A binder for this site on a DUF424 family protein from Thermofilum had to solve a mixed chemical problem. Greasy side chains lay among charged and polar ones, along strands whose backbones offered hydrogen bonds of their own. Covering such a surface means burying hydrocarbon without leaving polar groups stranded.

The target sequence: MPASNFLVTEGEVSLILRVHREQGYTIVAICDKELLGRTIVQGDLQLHISEEFFAGDEVDAHDVREIAERISTADSVVAFGEKACKALQRIYPSVSEAVVTVGGVPHVQVFRTLIE

The starting minibinder, 87 residues long: MRRRRARARRRRKGFELYGATPSRKGEIYLDQRLSSPDGDAVPLRFRADSEEELYRATFEILRIMDEAEDFDEAKARLEELAEELNR

Predicted structure:
């Protein structure tokens, strides 16, 4: 594949990361870029990847250091999508026990009282 | 080191809350598990009628997680919040 890492990196490896701050608490919302704005359905279950909650900065899913820095002060992290969940699991391995898949889309939310 | 007004919560309290946010028939749920360092786990479900209510409930949960001194206090206060959100 000649010089295609631009296109592949931009399309397949991008996450969207949003920071919410209120009352001294921080929530970081991360989703796979291609999921933004979608509603995923499986039977009577659904996941809505809300633009109001998730729209934010584009981040390379392979940039583990940047992602870790962005979530280091987060009191809660919400991750929707395979790449987002893998990135979160790399930083907080214990969340793997709580990941739930709906319509082929994994997701998890963590509330932390401590940062390891 | 940050010197700003950021919260300095670098210590373990020995409990964590994590889970998932499915919805069903237009109802939104935060399905969570509060875990203790001893391996105890308590399932908790926080109901919301809208994404706005879910957002606000998330910050109330964060406040409880921050203020509670131990697993038993966190459990009791989170169960009370879940009851309020259910009706």
């Amino acid at each position: 594949m000649p010089a295609s890492n631009f296109l592949v990196t931009e399309g397949e490896v991008s996450l969207i990361l949003r920071v919410h701050r209120e009352q001294g608490y921080t929530i970081v919302a991360i989703c796979d870029k291609e999921l933004l704005g979608r509603t995923i359905v499986q039977g009577d279950l659904q996941l809505h990847i809300s633009e109001e909650f998730f729209a934010g900065d584009e981040v390379d899913a392979h940039d583990v250091r940047e992602i870790a820095e962005r979530i280091s002060t987060a009191d809660s992290v919400v991750a929707f999508g395979e790449k987002a969940c893998k990135a979160l699991q790399r930083i907080y391995p214990s969340v793997s026990e709580a990941v739930v898949t709906v319509g082929g889309v994994p997701h998890v939310q963590v509330f932390r009282t401590l940062i390891e | 080191m940050r010197r700003r007004r950021a919260r300095a919560r670098r210590r373990r309290k020995g409990f964590e809350l994590y889970g998932a946010t499915p919805s069903r028939k237009g109802e939104i749920y935060l399905d969570q598990r509060l875990s203790s360092p001893d391996g105890d786990a308590v399932p908790l479900r926080f109901r919301a009628d809208s994404e706005e209510e879910l957002y606000r409930a998330t910050f109330e949960i964060l406040r409880i997680m921050d203020e509670a001194e131990d697993f038993d206090e966190a459990k009791a206060r989170l169960e009370e919040l879940a009851e309020e959100l259910n009706r």

All structures and binding outcomes here were computed, not measured. A script chose the mutations, and each mutant was compared with the template, the best design up to that point.

## T21H+E51T+I61L

Our model estimated that T21H+E51T+I61L sharply diminished binding. In the starting binder, Thr21 had hydrogen-bonded through its backbone to target His107, Glu51 had bonded to target His48 and Ser50, and Ile61 had rested on target Phe111. The mutant found no reliable binding position, so the damage could not be traced to one change.

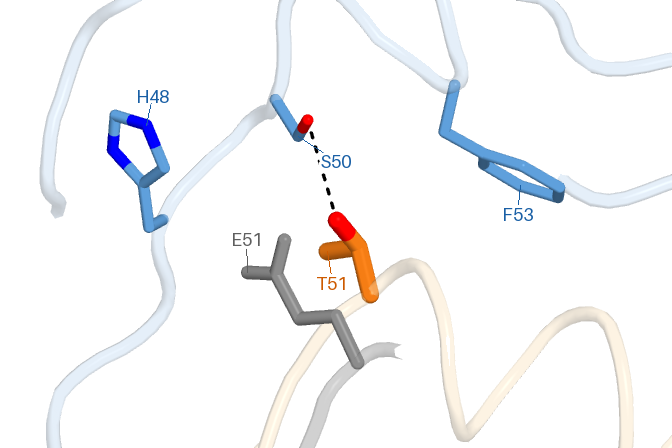
E51T beside target His48, Ser50 and Phe53, with the old side chain gray, the new one orange and target residues blue. These views use one predicted model apiece and draw its polar contacts as dashes; the text goes by what most predictions agree on, which may be fewer bonds.

## R7L+Y18Q+Y55F

Predicted binding after R7L+Y18Q+Y55F was worse than the template's. Binder position 7 let go of target Tyr25, and position 18 switched its hydrogen bond from target Glu97 to Ser94. The new Phe55 added packing on target Ile27, but binder Glu51 lost its bond to target His48. The losses may have outweighed the gains.

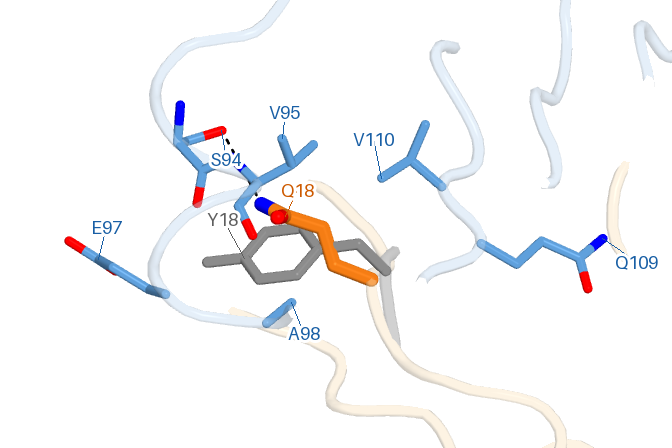
Y18Q with target Ser94, Glu97, Ala98 and Val110.

## R12F+Y18R+Q32N

Bottom line on R12F+Y18R+Q32N: much poorer predicted binding. No dependable complex emerged. The mutations removed binder Arg12's salt bridge to target Glu116, replaced the ring lying on target Ala98 and Val110 with a charged chain, and shortened a side chain touching target Phe111. Any of these could have mattered.

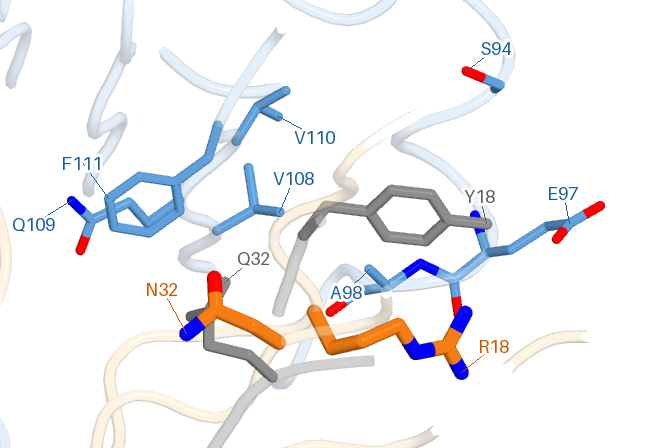
Y18R+Q32N laid onto the template's pose, near target Glu97, Ala98, Val110 and Phe111.

## Y55A+L62S+R63Q

Versus the template, Y55A+L62S+R63Q was predicted to bind far worse, with no settled placement. Binder Tyr55 had covered target His20 and Phe53, Leu62 had nestled among target Tyr25, Ile27 and Phe111, and Arg63 had bonded to target Gln23. Shrinking all three probably stripped too much packing from the binder's second helix.

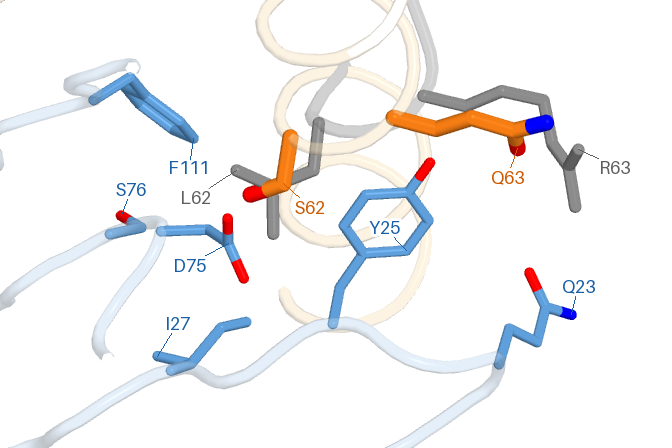
L62S+R63Q amid target Gln23, Tyr25, Ile27 and Phe111.

## L17M

Once L17M was introduced, the modelled interaction strengthened. Like the leucine before it, binder Met17 paired its backbone with target Phe111 and packed against that residue. Flexible methionine may have fitted the ring better, though the unchanged contacts did not explain the gain. This mutant became the template.

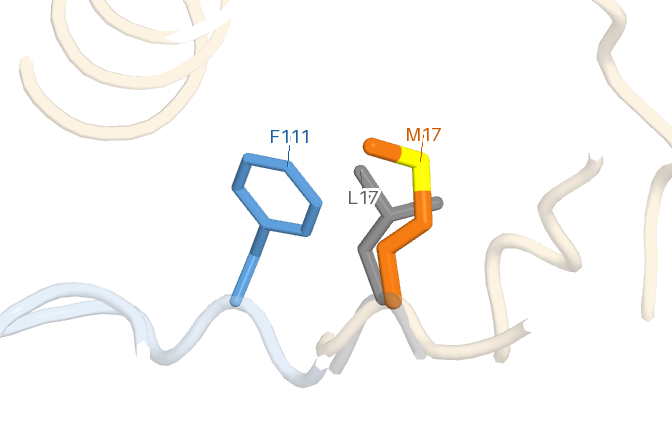
L17M next to target Phe111.

## R12A+P22F+Y55I

Our model estimated that R12A+P22F+Y55I diminished binding. Binder Phe22 gained packing on target Leu45, but Ala12 only grazed target Leu114, whose backbone the arginine had bonded. Ile55 kept target Phe53 while giving up hydrogen bonds to target His20 and Glu22. Binder Glu51 also lost target His48 and approached the like-charged target Glu52. No single cause stood out.

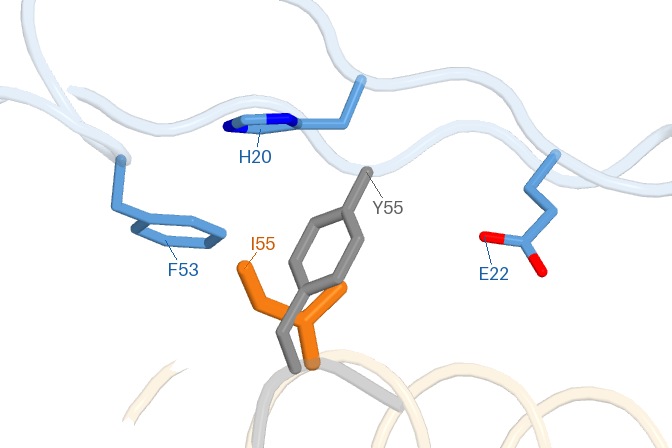
Y55I with target His20, Glu22 and Phe53.

## K13L

Predicted binding after K13L was far worse than the template's, and the mutant had no trustworthy docking position. Binder Lys13 had only brushed target Ile115, so its contacts offered little explanation. Perhaps a charged residue helped the end of the first helix adopt its shape.

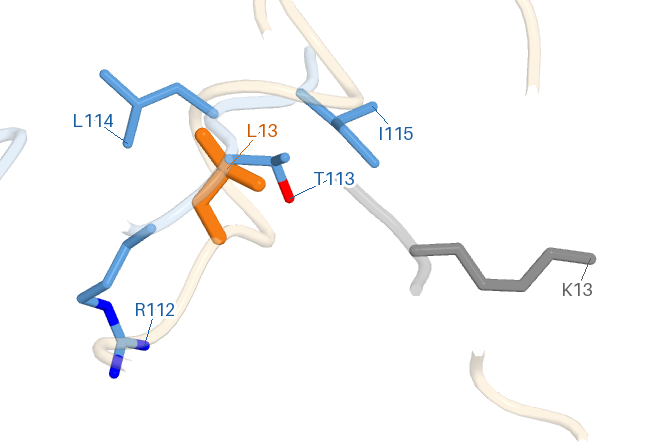
K13L laid onto the template's pose, beside target Thr113, Leu114 and Ile115.

## R7W+K13M+R63M

Bottom line on R7W+K13M+R63M: much poorer expected binding, again without a convincing complex. Of the binder residues replaced, only Arg63 had packed firmly, against target Tyr25. All three traded positive charge for hydrophobic surface, and the K13L result made position 13 a plausible suspect.

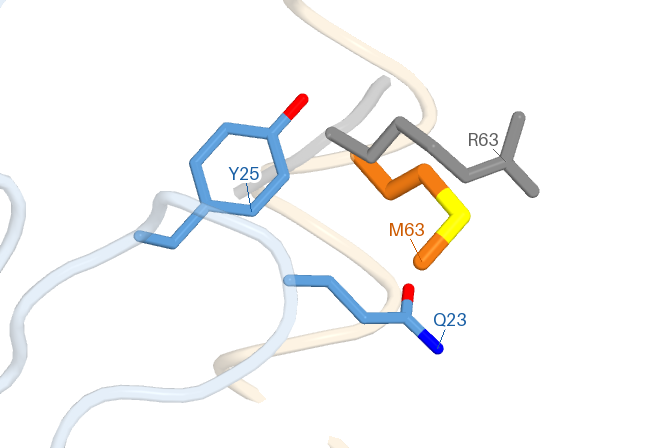
R63M near target Gln23 and Tyr25.

## A6R+A20S+F59V

Versus the template, A6R+A20S+F59V was predicted to bind better, and it became the new template. Binder position 6 still made no lasting contact, and Ser20 kept the alanine's packing on target Val100 and His107. Val59 touched target Glu22 and Gln23, whereas phenylalanine had spread across target His20, Glu22, Tyr25 and Ile27. Binder Tyr55 now reached target Ile27. The smaller residue may have let the helix resettle, but its effect was not isolated.

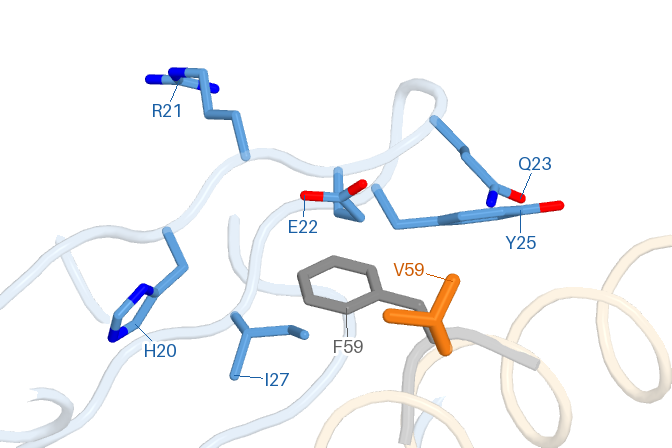
F59V among target His20, Glu22, Gln23, Tyr25 and Ile27.

## G19A

Once G19A was introduced, the modelled interaction weakened drastically, leaving no well-defined complex. Binder Gly19 had paired backbone to backbone with target Gln109. Glycine fits tight spaces and adopts backbone angles that other residues resist, so even a methyl group may have strained this loop.

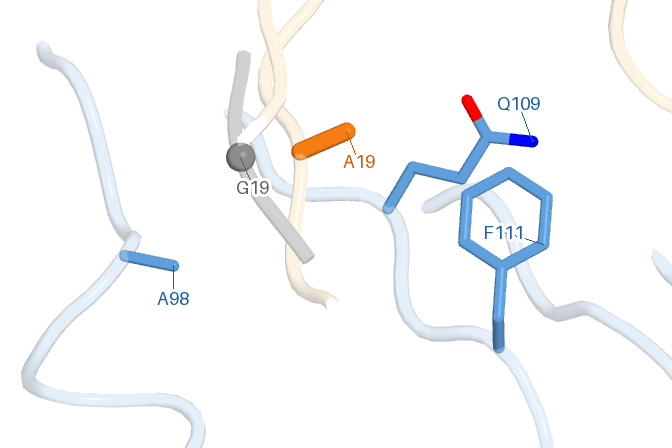
G19A with target Ala98, Gln109 and Phe111.

## R12H+F15W+S23R

Our model estimated that R12H+F15W+S23R left binding about the same, so the template stayed. Binder His12 found target Arg112, while Trp15 lost the phenylalanine's hold on target Thr113. Arg23 preserved the backbone pairing with target Gln46 and added packing on Gln46 and His48. Gains and losses may have cancelled.

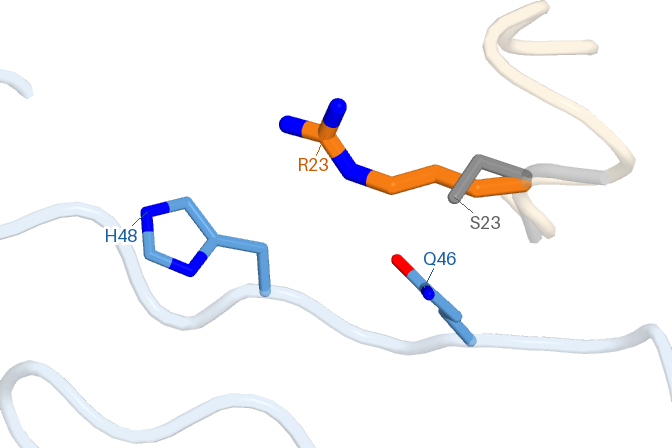
S23R beside target Gln46 and His48.

## G14V

Predicted binding after G14V was on par with the template's. Binder Gly14 had skimmed target Thr113, whereas valine packed on target Leu114, and binder Arg6 reached target Ile115. These additions apparently counted for little, and the mutation was not kept.

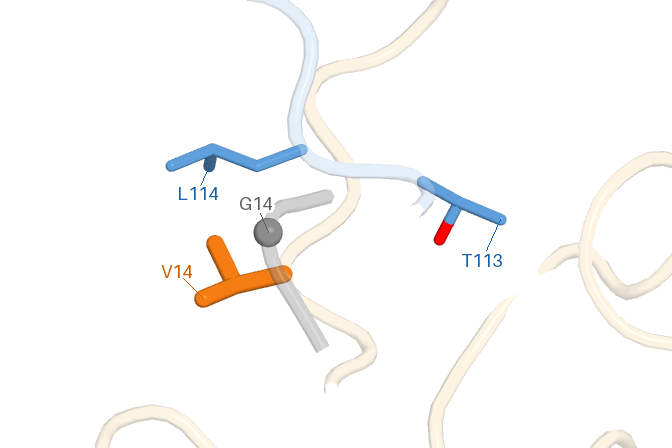
G14V near target Thr113 and Leu114.

## P22F

Bottom line on P22F: improved predicted binding. Binder Pro22 had made only glancing contact with target Leu45, Gln46, Leu47 and His107. Phenylalanine packed properly on target Leu45, a natural partner for a hydrophobic ring, and probably suited a strand better than proline. The mutation was kept. Its earlier appearance in R12A+P22F+Y55I showed how companions can mask a useful change.

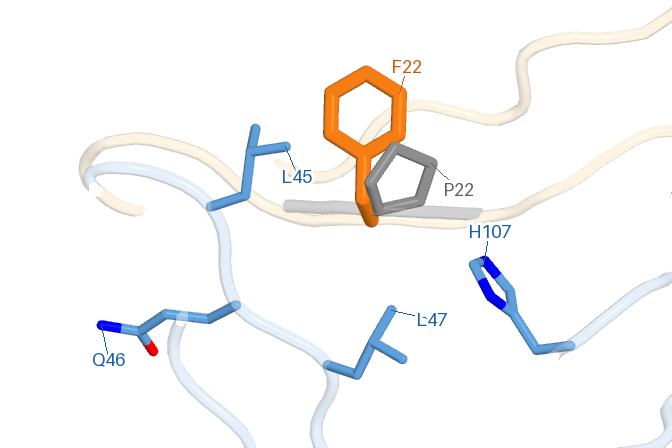
P22F with target Leu45, Gln46, Leu47 and His107.

## G19A with Phe22 present

Versus the updated template, G19A was predicted to bind far worse. Binder Ala19 retained the backbone bond to target Gln109, but binder Glu16 lost its salt bridge to target Arg112, and binder Gln32 came off target Phe111. The methyl group seemed to disturb its surroundings.

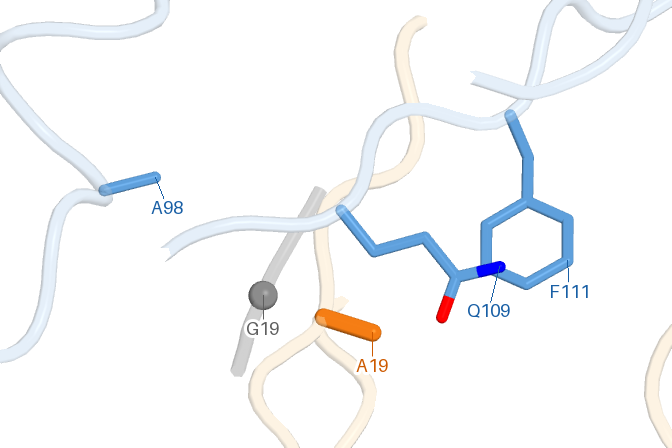
G19A beside target Ala98, Gln109 and Phe111.

## M17I+Y18F+K25A

Once M17I+Y18F+K25A was introduced, the modelled interaction weakened. Binder Ile17 kept its contacts with target Phe111, and position 25 remained barely in reach of target Asp44. Phe18 lacked the hydroxyl that had bonded to target Ser94 in this template, and binder Lys13 and Phe15 left target Thr113. The missing hydroxyl or isoleucine's stiffer, branched shape might have contributed.

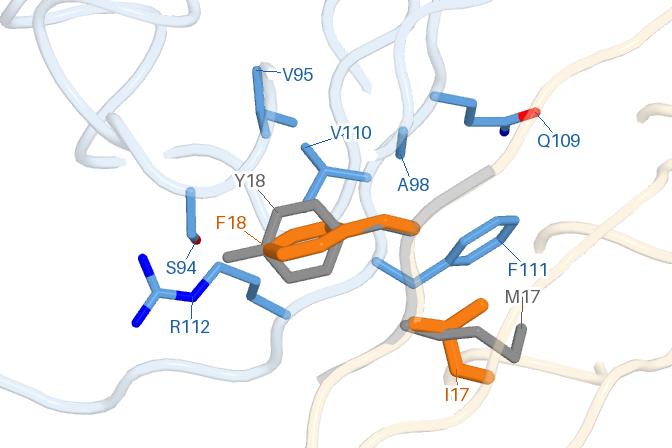
M17I+Y18F with target Ser94, Ala98, Val110 and Phe111.

## T21I+S23R+Y55I

Our model estimated that T21I+S23R+Y55I boosted binding, and all three were carried forward. Binder Ile21 exchanged threonine's hydrogen bonds to target His107 and Gln109 for packing on target Val78 and Gln109. Binder Ser20 and Gln32 picked up bonds to those same polar partners. Arg23 again lay along target Gln46 and His48, while Ile55 packed on target His20, Glu22 and Phe53. Burying hydrocarbon while neighbors satisfied the polar groups may explain the gain, though no mutation was tested alone.

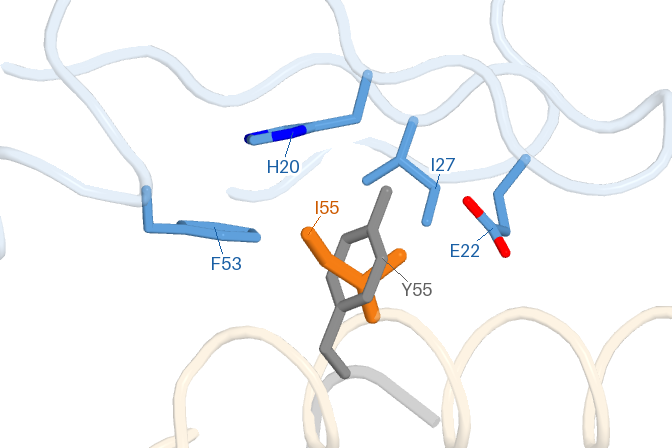
Y55I among target His20, Glu22, Ile27 and Phe53.

## G19A with Ile21 present

Predicted binding after G19A was worse than this template's. The backbone bond to target Gln109 survived, and binder Tyr18 gained contacts with target Ser94 and Val95. However, binder Gln32 lost both target Gln109 and Phe111, again suggesting that alanine unsettled nearby contacts.

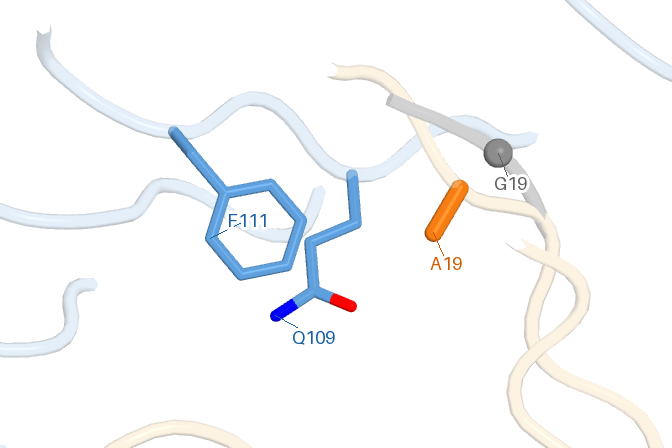
G19A next to target Gln109 and Phe111.

## What the target wanted

The best design carried A6R+L17M+A20S+T21I+P22F+S23R+Y55I+F59V. It was predicted to bind far better than the start, with a confidently modelled interface.

Its sequence: MRRRRRRARRRRKGFEMYGSIFRRKGEIYLDQRLSSPDGDAVPLRFRADSEEELIRATVEILRIMDEAEDFDEAKARLEELAEELNR

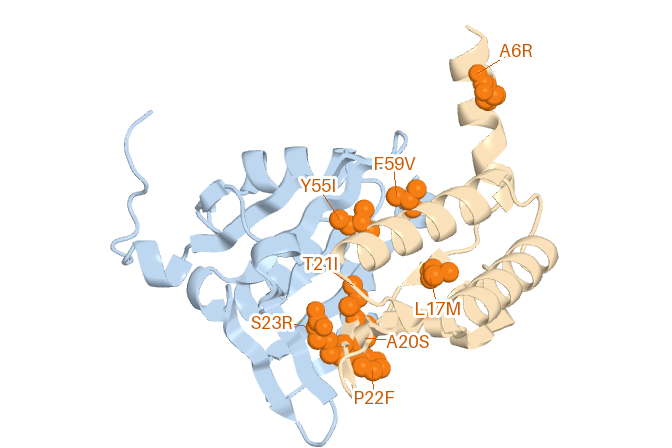
The final complex, with the target pale blue, the binder pale orange and side chains that differ from the start as orange spheres.

The predictions favored backbone pairing from binder positions 17, 19 and 23 to target Phe111, Gln109 and Gln46, supported by hydrophobic side chains. Methionine at 17 and phenylalanine at 22 had the clearest evidence, since each helped alone. Binder Tyr18 covered target Ala98 and Val110, and Ile21 reached target Val78. On the second helix, binder Thr58, Ile61, Leu62 and Met65 gathered around target Phe111, while medium-sized, branched residues served at 55 and 59.

The favored design also supplied polar partners: binder Ser20 for target His107, Arg24 for target Asp44, Gln32 for target Gln109, Arg63 for target Gln23, and Asp66 for target Tyr25.

The predictions argued against alanine in place of binder Gly19, hydrophobic replacements for Lys13, and shrinking positions 55, 62 and 63 together. Every mutant that replaced binder Tyr18 also fared worse, although each carried other mutations that could have been responsible.